# Designing a minibinder for RNA 2',3'-cyclic phosphodiesterase

Target, RNA 2',3'-cyclic phosphodiesterase from Actinophytocola: MVRLFSALELPAAVHAELDQRLRALRAADPDLDSGLVWTPPDRWHITLGFYGDREHADRRGAWFRRQASGLPTARLRLRGAGRFPGVLWIGVNPMDARDVASLHTMAGALNADTNADRYAFAAHVTVARWRRGASGSDLAIRAVHALSDFVGSWWPVGEIVLFRSDQAESGAAPVYTPLDRVPLASKNG

Starting binder: SDYYEFEKMEFLLMNAMNALATGKISEEEFYEIIREILSDFGVDPDEYDFDEDLQDIYNLLFGDNQ

Predicted complex (target, then binder):
């Protein structure tokens, strides 16, 4: 039994832009730094789909490669921040209508169990969490305001990655192991 | 403590929020879906301050001064 998800990674330059901005924010605001549980930078990603813990790795891996093959690339940027209960996230913008369509096609192909009538894919990068009942909600509001002018560089996504998520028992953070990488197709879009 | 399950819950909550923001579902449907998701993951929705958190997200997505 394995835990699998598919995602887009941040390229090194974009990753560095976000890392520099969040380090500066946390250095300038010690209460914010200590009051939220910050996602380690090597765990940042844009999730496309979750496949549960009942997956047979070989079958889901083959399905993933079929679904991801031939999908179109999209041009994306990181933009601003938002919050949801327990979560602080960075927004993801597609550049134009073709990039919106490409992103929706990726999400639809890789998230077959979602009821399309009740959900609409929202690309984002989770960067911090907090426990309910703490002052985390107030801290997250402050972080959203501080990040409202953050704009990352545009990038064309190059591939979709299938990850295995392994829970660490020795106090270390969970480990994401890439199992497959499927290149995205370039086209006039 | 299950990091994978929390990420899965967040994925569903974010997609429901976007369904509201794009007009695919009504506010009433949104609250029903959110409560269903939280319950499915063992989170008591009545112990959560939905209105404050959701109002800020709603203003970010639909407000004029974002």
């Amino acid at each position: 039994m394995v835990r699998l998800f598919s995602a887009l990674e941040l390229p090194a330059a974009v990753h560095a832009e976000l890392d520099q901005r969040l380090r500066a924010l946390r250095a300038a605001d010690p209460d914010l730094d200590s009051g939220l549980v910050w996602t380690p930078p090597d765990r940042w990603h844009i999730t496309l789909g979750f496949y549960g813990d009942r997956e047979h790795a070989d079958r889901r891996g083959a399905w993933f490669r079929r679904q991801a093959s031939g999908l179109p690339t999209a041009r994306l940027r990181l933009r601003g921040a938002g919050r949801f209960p327990g979560v602080l996230w960075i927004g993801v913008n597609p550049m134009d209508a073709r990039d919106v369509a490409s992103l929706h096609t990726m999400a639809g192909a890789l998230n077959a169990d979602t009821n399309a009538d009740r959900y609409a894919f929202a690309a984002h990068v989770t960067v911090a969490r907090w426990r309910r009942g703490a002052s985390g909600s107030d801290l997250a509001i402050r972080a959203v305001h501080a990040l409202s002018d953050f704009v990352g560089s545009w990038w064309p996504v190059g591939e979709i990655v299938l990850f295995r998520s392994d829970q660490a028992e020795s106090g270390a953070a969970p480990v994401y192991t890439p199992l497959d990488r499927v290149p995205l197709a370039s086209k006039n879009g | 403590s299950d990091y994978y399950e929390f990420e899965k819950m967040e994925f569903l909550l974010m997609n429901a929020m976007n369904a509201l923001a794009t007009g695919k579902i009504s506010e009433e449907e949104f609250y029903e879906i959110i409560r269903e998701i939280l319950s499915d993951f063992g989170v008591d929705p009545d112990e959560y301050d939905f209105d404050e958190d959701l109002q800020d997200i709603y203003n970010l997505l639909f407000g004029d001064n974002q």

All structures and outcomes here are computed predictions, untested by experiment.

## The first helix and its neighbours

Problem: Is the D2Q, Y4T variant a stronger binder than the starting design?

Solution: No, it is predicted to be weaker. In the binder's first helix, Tyr4 rests against target Arg3, Leu4, Phe50 and Ser165 and hydrogen-bonds to the target backbone. The shorter threonine reaches only target Asp53, while neutral Gln2 loses the salt bridge to target Arg3. Either loss could matter.

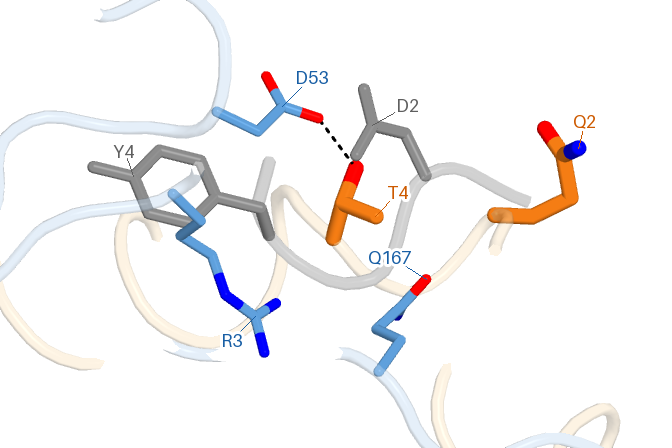
Y4T and D2Q near target Arg3, Asp53 and Gln167, with old side chains gray (overlaid on the new pose), new ones orange and target residues blue. Throughout, dashed lines are the polar contacts of just the one model drawn; the discussion ignores those that don't recur across predictions.

Problem: How would M14F with Y48H change the binder's engagement with the target?

Solution: Predicted engagement is about the same. Binder Phe14 keeps methionine's contacts with target Trp89, Ala122 and His124 and adds Phe84, suggesting room for a ring. In a binder loop, His48 retains target Pro85 but loses Arg132. The starting design remains the current lead.

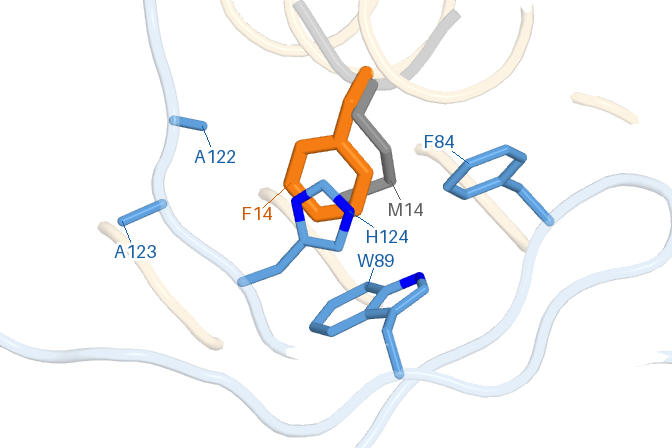
M14F among target Phe84, Trp89, Ala122 and His124.

Problem: Is A19W with D53W a help, a hindrance, or neither for binding?

Solution: A large predicted hindrance. Binder Trp19 spreads over target Arg118 to Ala120. In the third helix, Trp53 covers target Arg83 to Pro85 but gives up the salt bridge to Arg83. Elsewhere, binder Tyr4 loses its hydrogen bond to the backbone of target Tyr51. The added bulk may disturb the fit more than it adds to it.

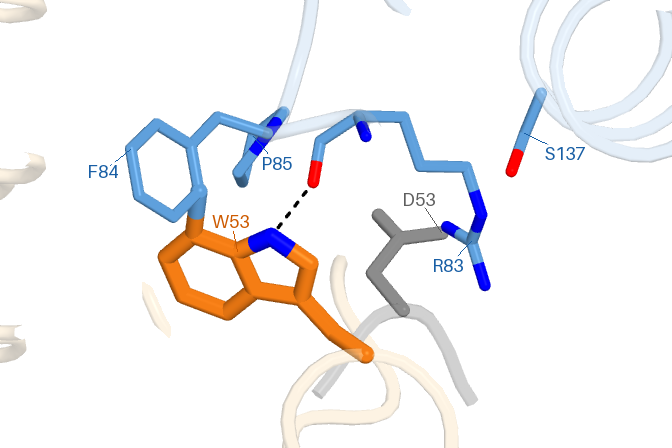
D53W beside target Arg83, Phe84 and Pro85.

Problem: Would the E7D, I33L variant outcompete the current lead for the target?

Solution: Yes, the prediction is that it would. Binder Asp7 keeps the contact with target Phe50 and the salt bridge to Arg129, but loses a hydrogen bond to Tyr176. In the second helix, Leu33 meets target Arg118 and Tyr119 as isoleucine does. Binder Glu47 gains a backbone hydrogen bond with target Arg132, though these small shifts do not clearly explain the gain. This variant becomes the current lead.

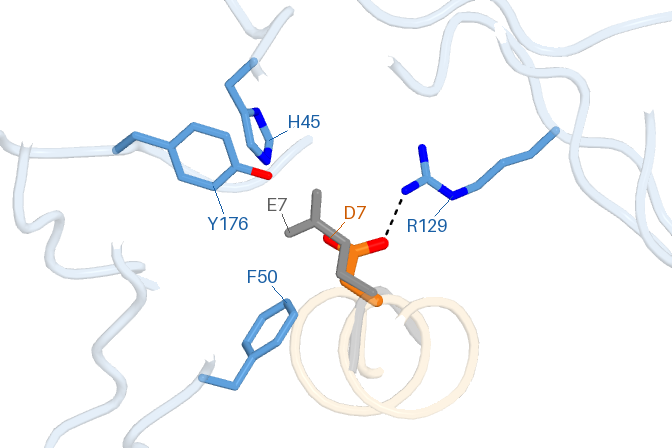
E7D near target Phe50, Arg129 and Tyr176.

## Around target Arg129 and Arg3

Problem: True or false: Y3E, E10A and T22V together strengthen binding.

Solution: False; predicted binding is essentially unchanged. Binder Tyr3 lies against target Ala173 and Pro174, whereas Glu3 forms salt bridges with target Arg43 and Arg129 and a hydrogen bond to Tyr176. Binder Ala10 keeps target Val87 but surrenders glutamate's bonds to His124, Thr126 and Arg129. Position 22 only grazes target Ala120 either way. Gains and losses may cancel.

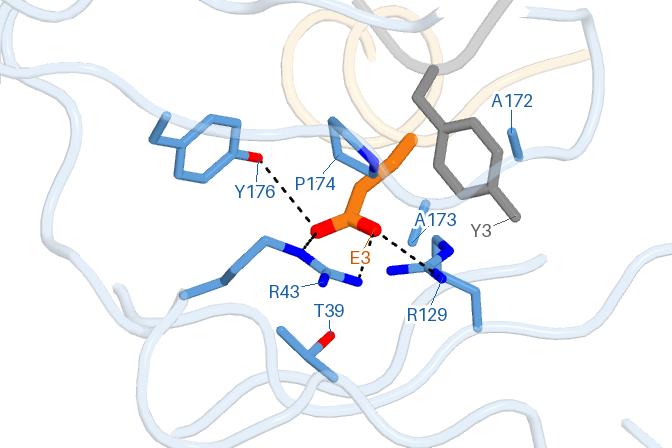
Y3E near target Arg43, Arg129, Pro174 and Tyr176.

Problem: Is the Y4E, N18Y, L60K variant worth pursuing for binding?

Solution: No, it is predicted to bind far worse. Binder Glu4 pairs with target Arg3 but leaves Leu4, Phe50 and Ser165, and binder Asp2 loses its own bridge to that arginine. Binder Tyr18 lacks asparagine's hydrogen bonds to the target backbone. Binder Lys60 brings a charge against target Gly82 and Val144, which cannot neutralize it. Any of these could contribute.

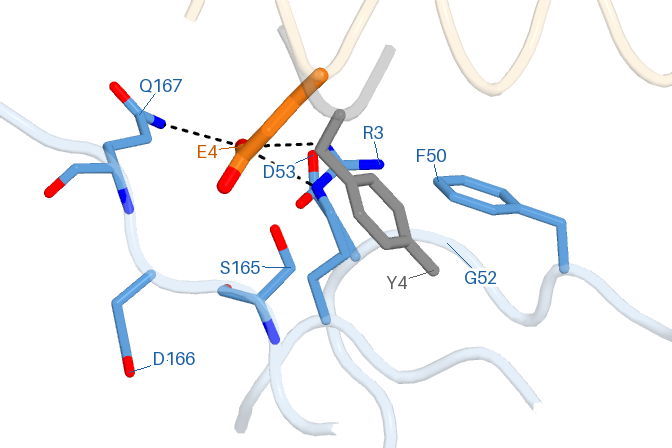
Y4E near target Arg3, Phe50 and Gln167.

Problem: Is the F6L, N65L variant a stronger binder than the current lead?

Solution: No, they are predicted to be about equal. Binder Phe6 leans on target Val87 and Arg129, while leucine only brushes the arginine. Position 65, in the binder's tail, has no stable contact before or after. The ring at position 6 appears dispensable.

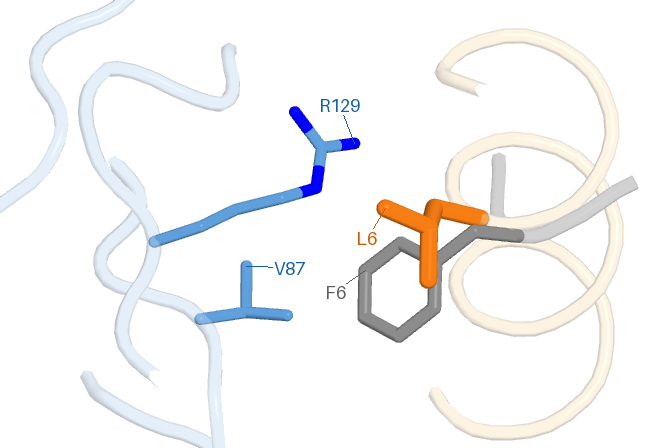
F6L beside target Val87 and Arg129.

Problem: How would Y4D, A19K and I37E change engagement with the target?

Solution: They greatly weaken predicted engagement. Binder Asp4 pairs with target Arg3 but abandons Phe50 and sits near the like charge of target Asp53. Binder Ala19 and Ile37 both touch target Tyr119; their charged replacements do not. The binder shifts, and its Phe11 loses target Leu48 and Gly49. Repulsion and lost nonpolar packing are plausible causes.

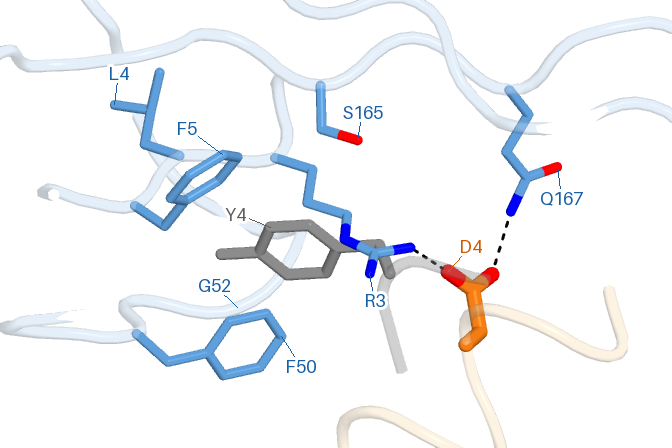
Y4D near target Arg3, Phe50 and Gln167.

Problem: What is the verdict on Y3E with F6L: a help, a hindrance, or neither?

Solution: Neither, by prediction. Binder Glu3 stays on target Pro174 and gains a salt bridge to Arg43, while binder Leu6 loses the ring's hold on target Val87 and Arg129. A new salt bridge need not bring a net gain, since charged groups must shed water to pair.

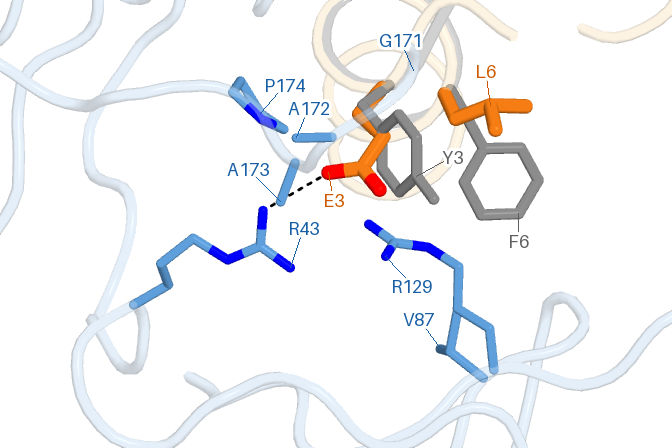
Y3E and F6L near target Arg43, Val87, Arg129 and Pro174.

Problem: Would the Y4S, D49V variant outcompete the current lead?

Solution: No, it is expected to lose. Binder Ser4 hydrogen-bonds to target Arg3 but no longer reaches Leu4, Phe50 or Ser165. In the binder's loop, Val49 gives up only a glancing contact with target Arg132. Position 4 is the likelier cause, though it is not changed alone.

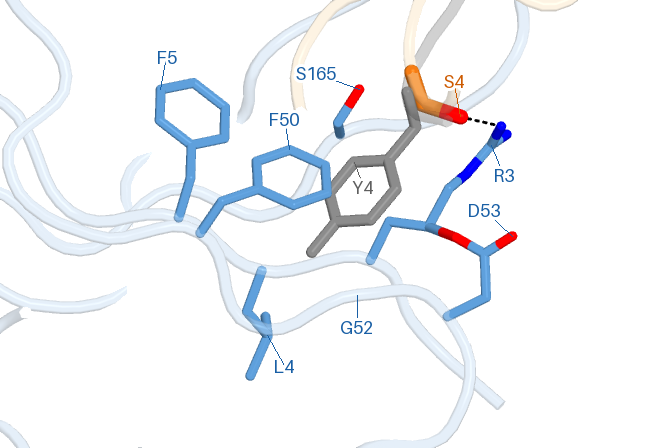
Y4S near target Arg3, Leu4, Phe50 and Ser165.

Problem: True or false: Y3E, E10A and N18A together strengthen binding.

Solution: True, predicted binding improves. Binder Glu3 gains bonds to target Arg43 and Tyr176, and binder Ala10 again sheds its polar contacts while keeping target Val87. Binder Ala18 gives up hydrogen bonds to the backbone of target Ala120 and Phe121 and simply nestles against them. The earlier variant with T22V instead of N18A shows no gain, hinting that a small side chain suits position 18 in this combination. All three replacements join the current lead.

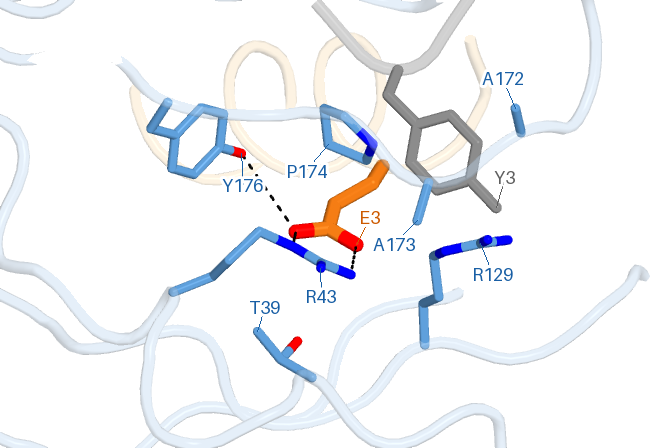
Y3E among target Arg43, Pro174 and Tyr176.

## Around target Trp89 and the binder's third helix

Problem: Is the F6L, D56V variant worth pursuing for binding?

Solution: Yes, it is predicted to bind better. Binder Asp56 has no stable partner, but valine sets a nonpolar surface against target Trp89. Here binder Leu6 preserves the ring's contacts with target Gly86, Val87 and Arg129, and binder Asp7 regains its bridge to that arginine. Earlier F6L variants show no gain, so Val56 is the likelier contributor, although the background differs. Both replacements are carried forward.

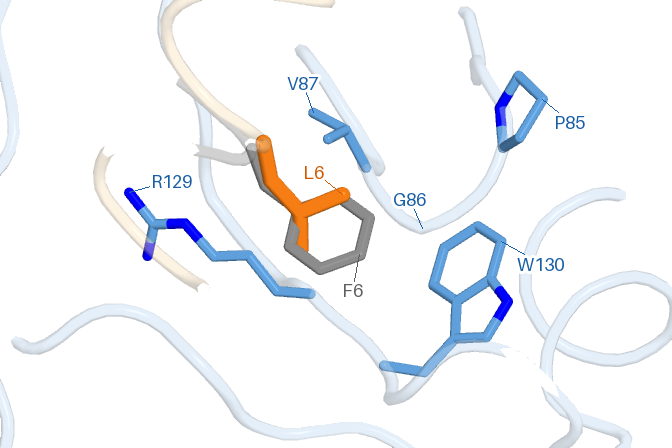
F6L beside target Gly86, Val87 and Arg129.

Problem: Is the I57T, N59D, N65L variant a stronger binder than the current lead?

Solution: No, it is modelled as weaker. Binder Thr57 still meets target Trp89, but with a smaller, more polar side chain. Position 59 stays out of contact, and binder Leu65 trades faint contacts with target Arg77 and Met95 for Val100. Elsewhere, binder Met17 loses target Phe84. Poorer packing on these aromatic rings may outweigh the tail's new contact.

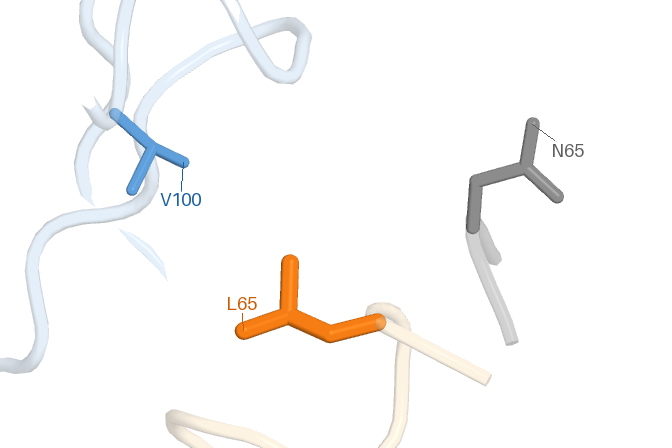
N65L beside target Val100, with the old binder overlaid on the new pose.

Problem: How would N59D with D64G change engagement with the target?

Solution: Computed engagement stays about the same. Neither original residue has a stable target partner. Binder Asp59 gains none, and Gly64 merely skims target Arg77 and Asn93, consistent with both positions being peripheral.

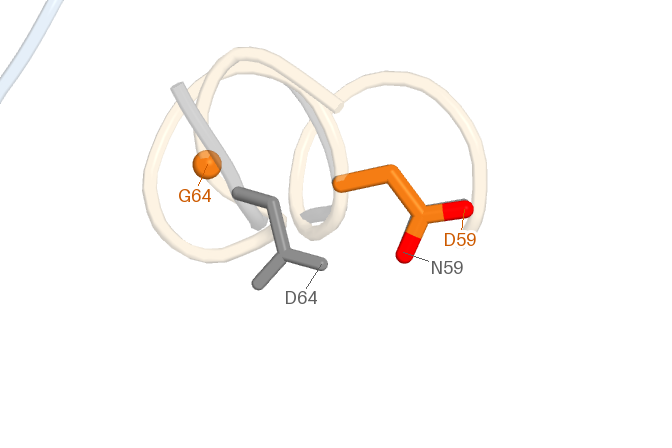
D64G and N59D, with no target residue near enough to draw.

## Around target Phe50 and Arg83

Problem: Is Y4Q with Y48D a help, a hindrance, or neither for binding?

Solution: Neither, in the prediction. Binder Gln4 loses target Phe50 but hydrogen-bonds to Arg3 and Ser165. Binder Asp48 exchanges tyrosine's hydrogen bonds to target Arg83 and its packing against Phe84 and Pro85 for a salt bridge to Arg83. Unlike the other replacements at position 4, glutamine is both long and neutral, which may let it stand in for tyrosine. Alternatively, Asp48 or the changed background may mask a loss.

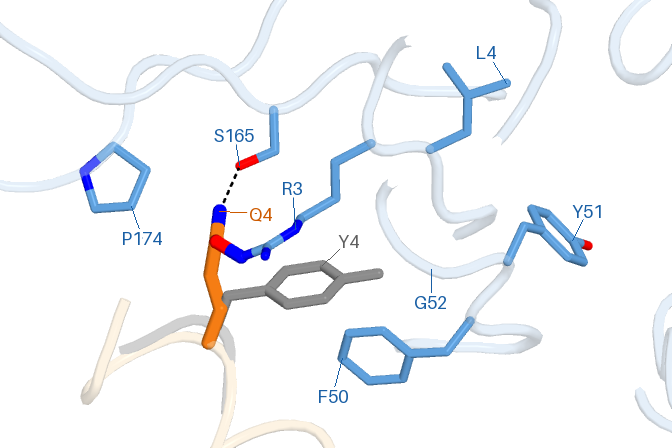
Y4Q near target Arg3, Phe50 and Ser165.

Problem: Would the K8E, N59D variant outcompete the current lead?

Solution: Plausibly not; they are predicted to be evenly matched. Binder Glu8 lies against target Phe50 as lysine does, and binder Asp59 gains only a slight touch on target Arg79. The sign of the charge at position 8 seems to matter little.

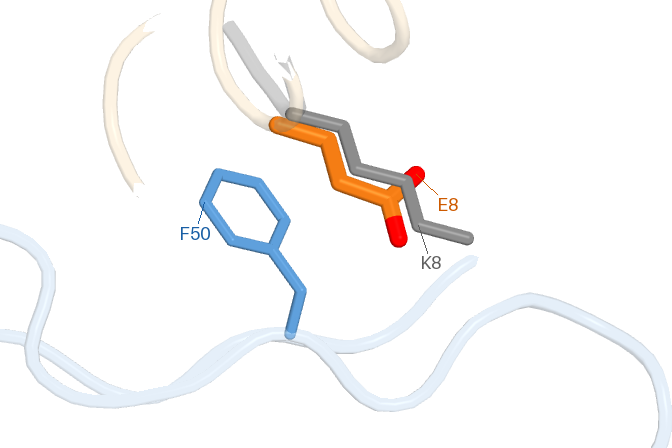
K8E beside target Phe50.

Problem: True or false: K8E with Y48F strengthens binding.

Solution: False; modelled binding is essentially unchanged. Binder Glu8 now only grazes target Phe50. Binder Phe48 loses tyrosine's hydrogen bonds to target Arg83 but still covers Arg83, Phe84 and Pro85, suggesting that the hydroxyl is dispensable. The current lead stands.

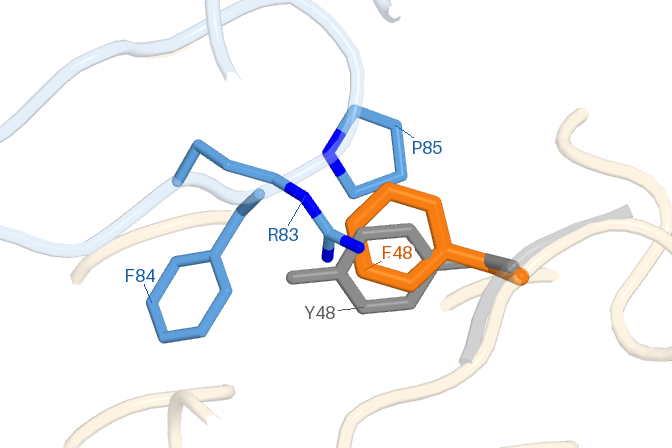
Y48F against target Arg83, Phe84 and Pro85.

## The whole interface

The best design carries Y3E, F6L, E7D, E10A, N18A, I33L and D56V, and is predicted to bind far better than the start, with a confidently modelled interface.

Final binder: SDEYELDKMAFLLMNAMAALATGKISEEEFYELIREILSDFGVDPDEYDFDEDLQVIYNLLFGDNQ

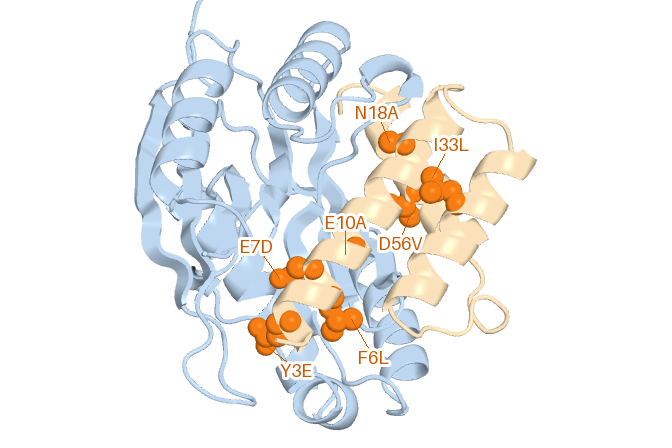
The final complex, with the target pale blue, the binder pale orange and side chains that differ from the start as orange spheres.

The predictions favor a first helix with a largely nonpolar face. Binder Phe11 sits on target Thr47, Leu48, Phe50 and Phe121, while binder Leu13, Met14 and Met17 gather around target Phe84. Of these, only position 14 is varied, and it appears to accept phenylalanine. The best design also has acids at positions 3 and 7 near target Arg129, and alanines at 10 and 18, though each arrives in combination with other replacements.

In the binder's loop and third helix, the predictions favor nonpolar Val56 and Ile57 against target Trp89, with binder Asp53 and a ring or acid at position 48 facing target Arg83. At position 4 they favor keeping tyrosine, with glutamine a possible substitute. They disfavor variants with a short or acidic residue there, tryptophans at 19 and 53, or charges at 19 and 37 beside target Tyr119.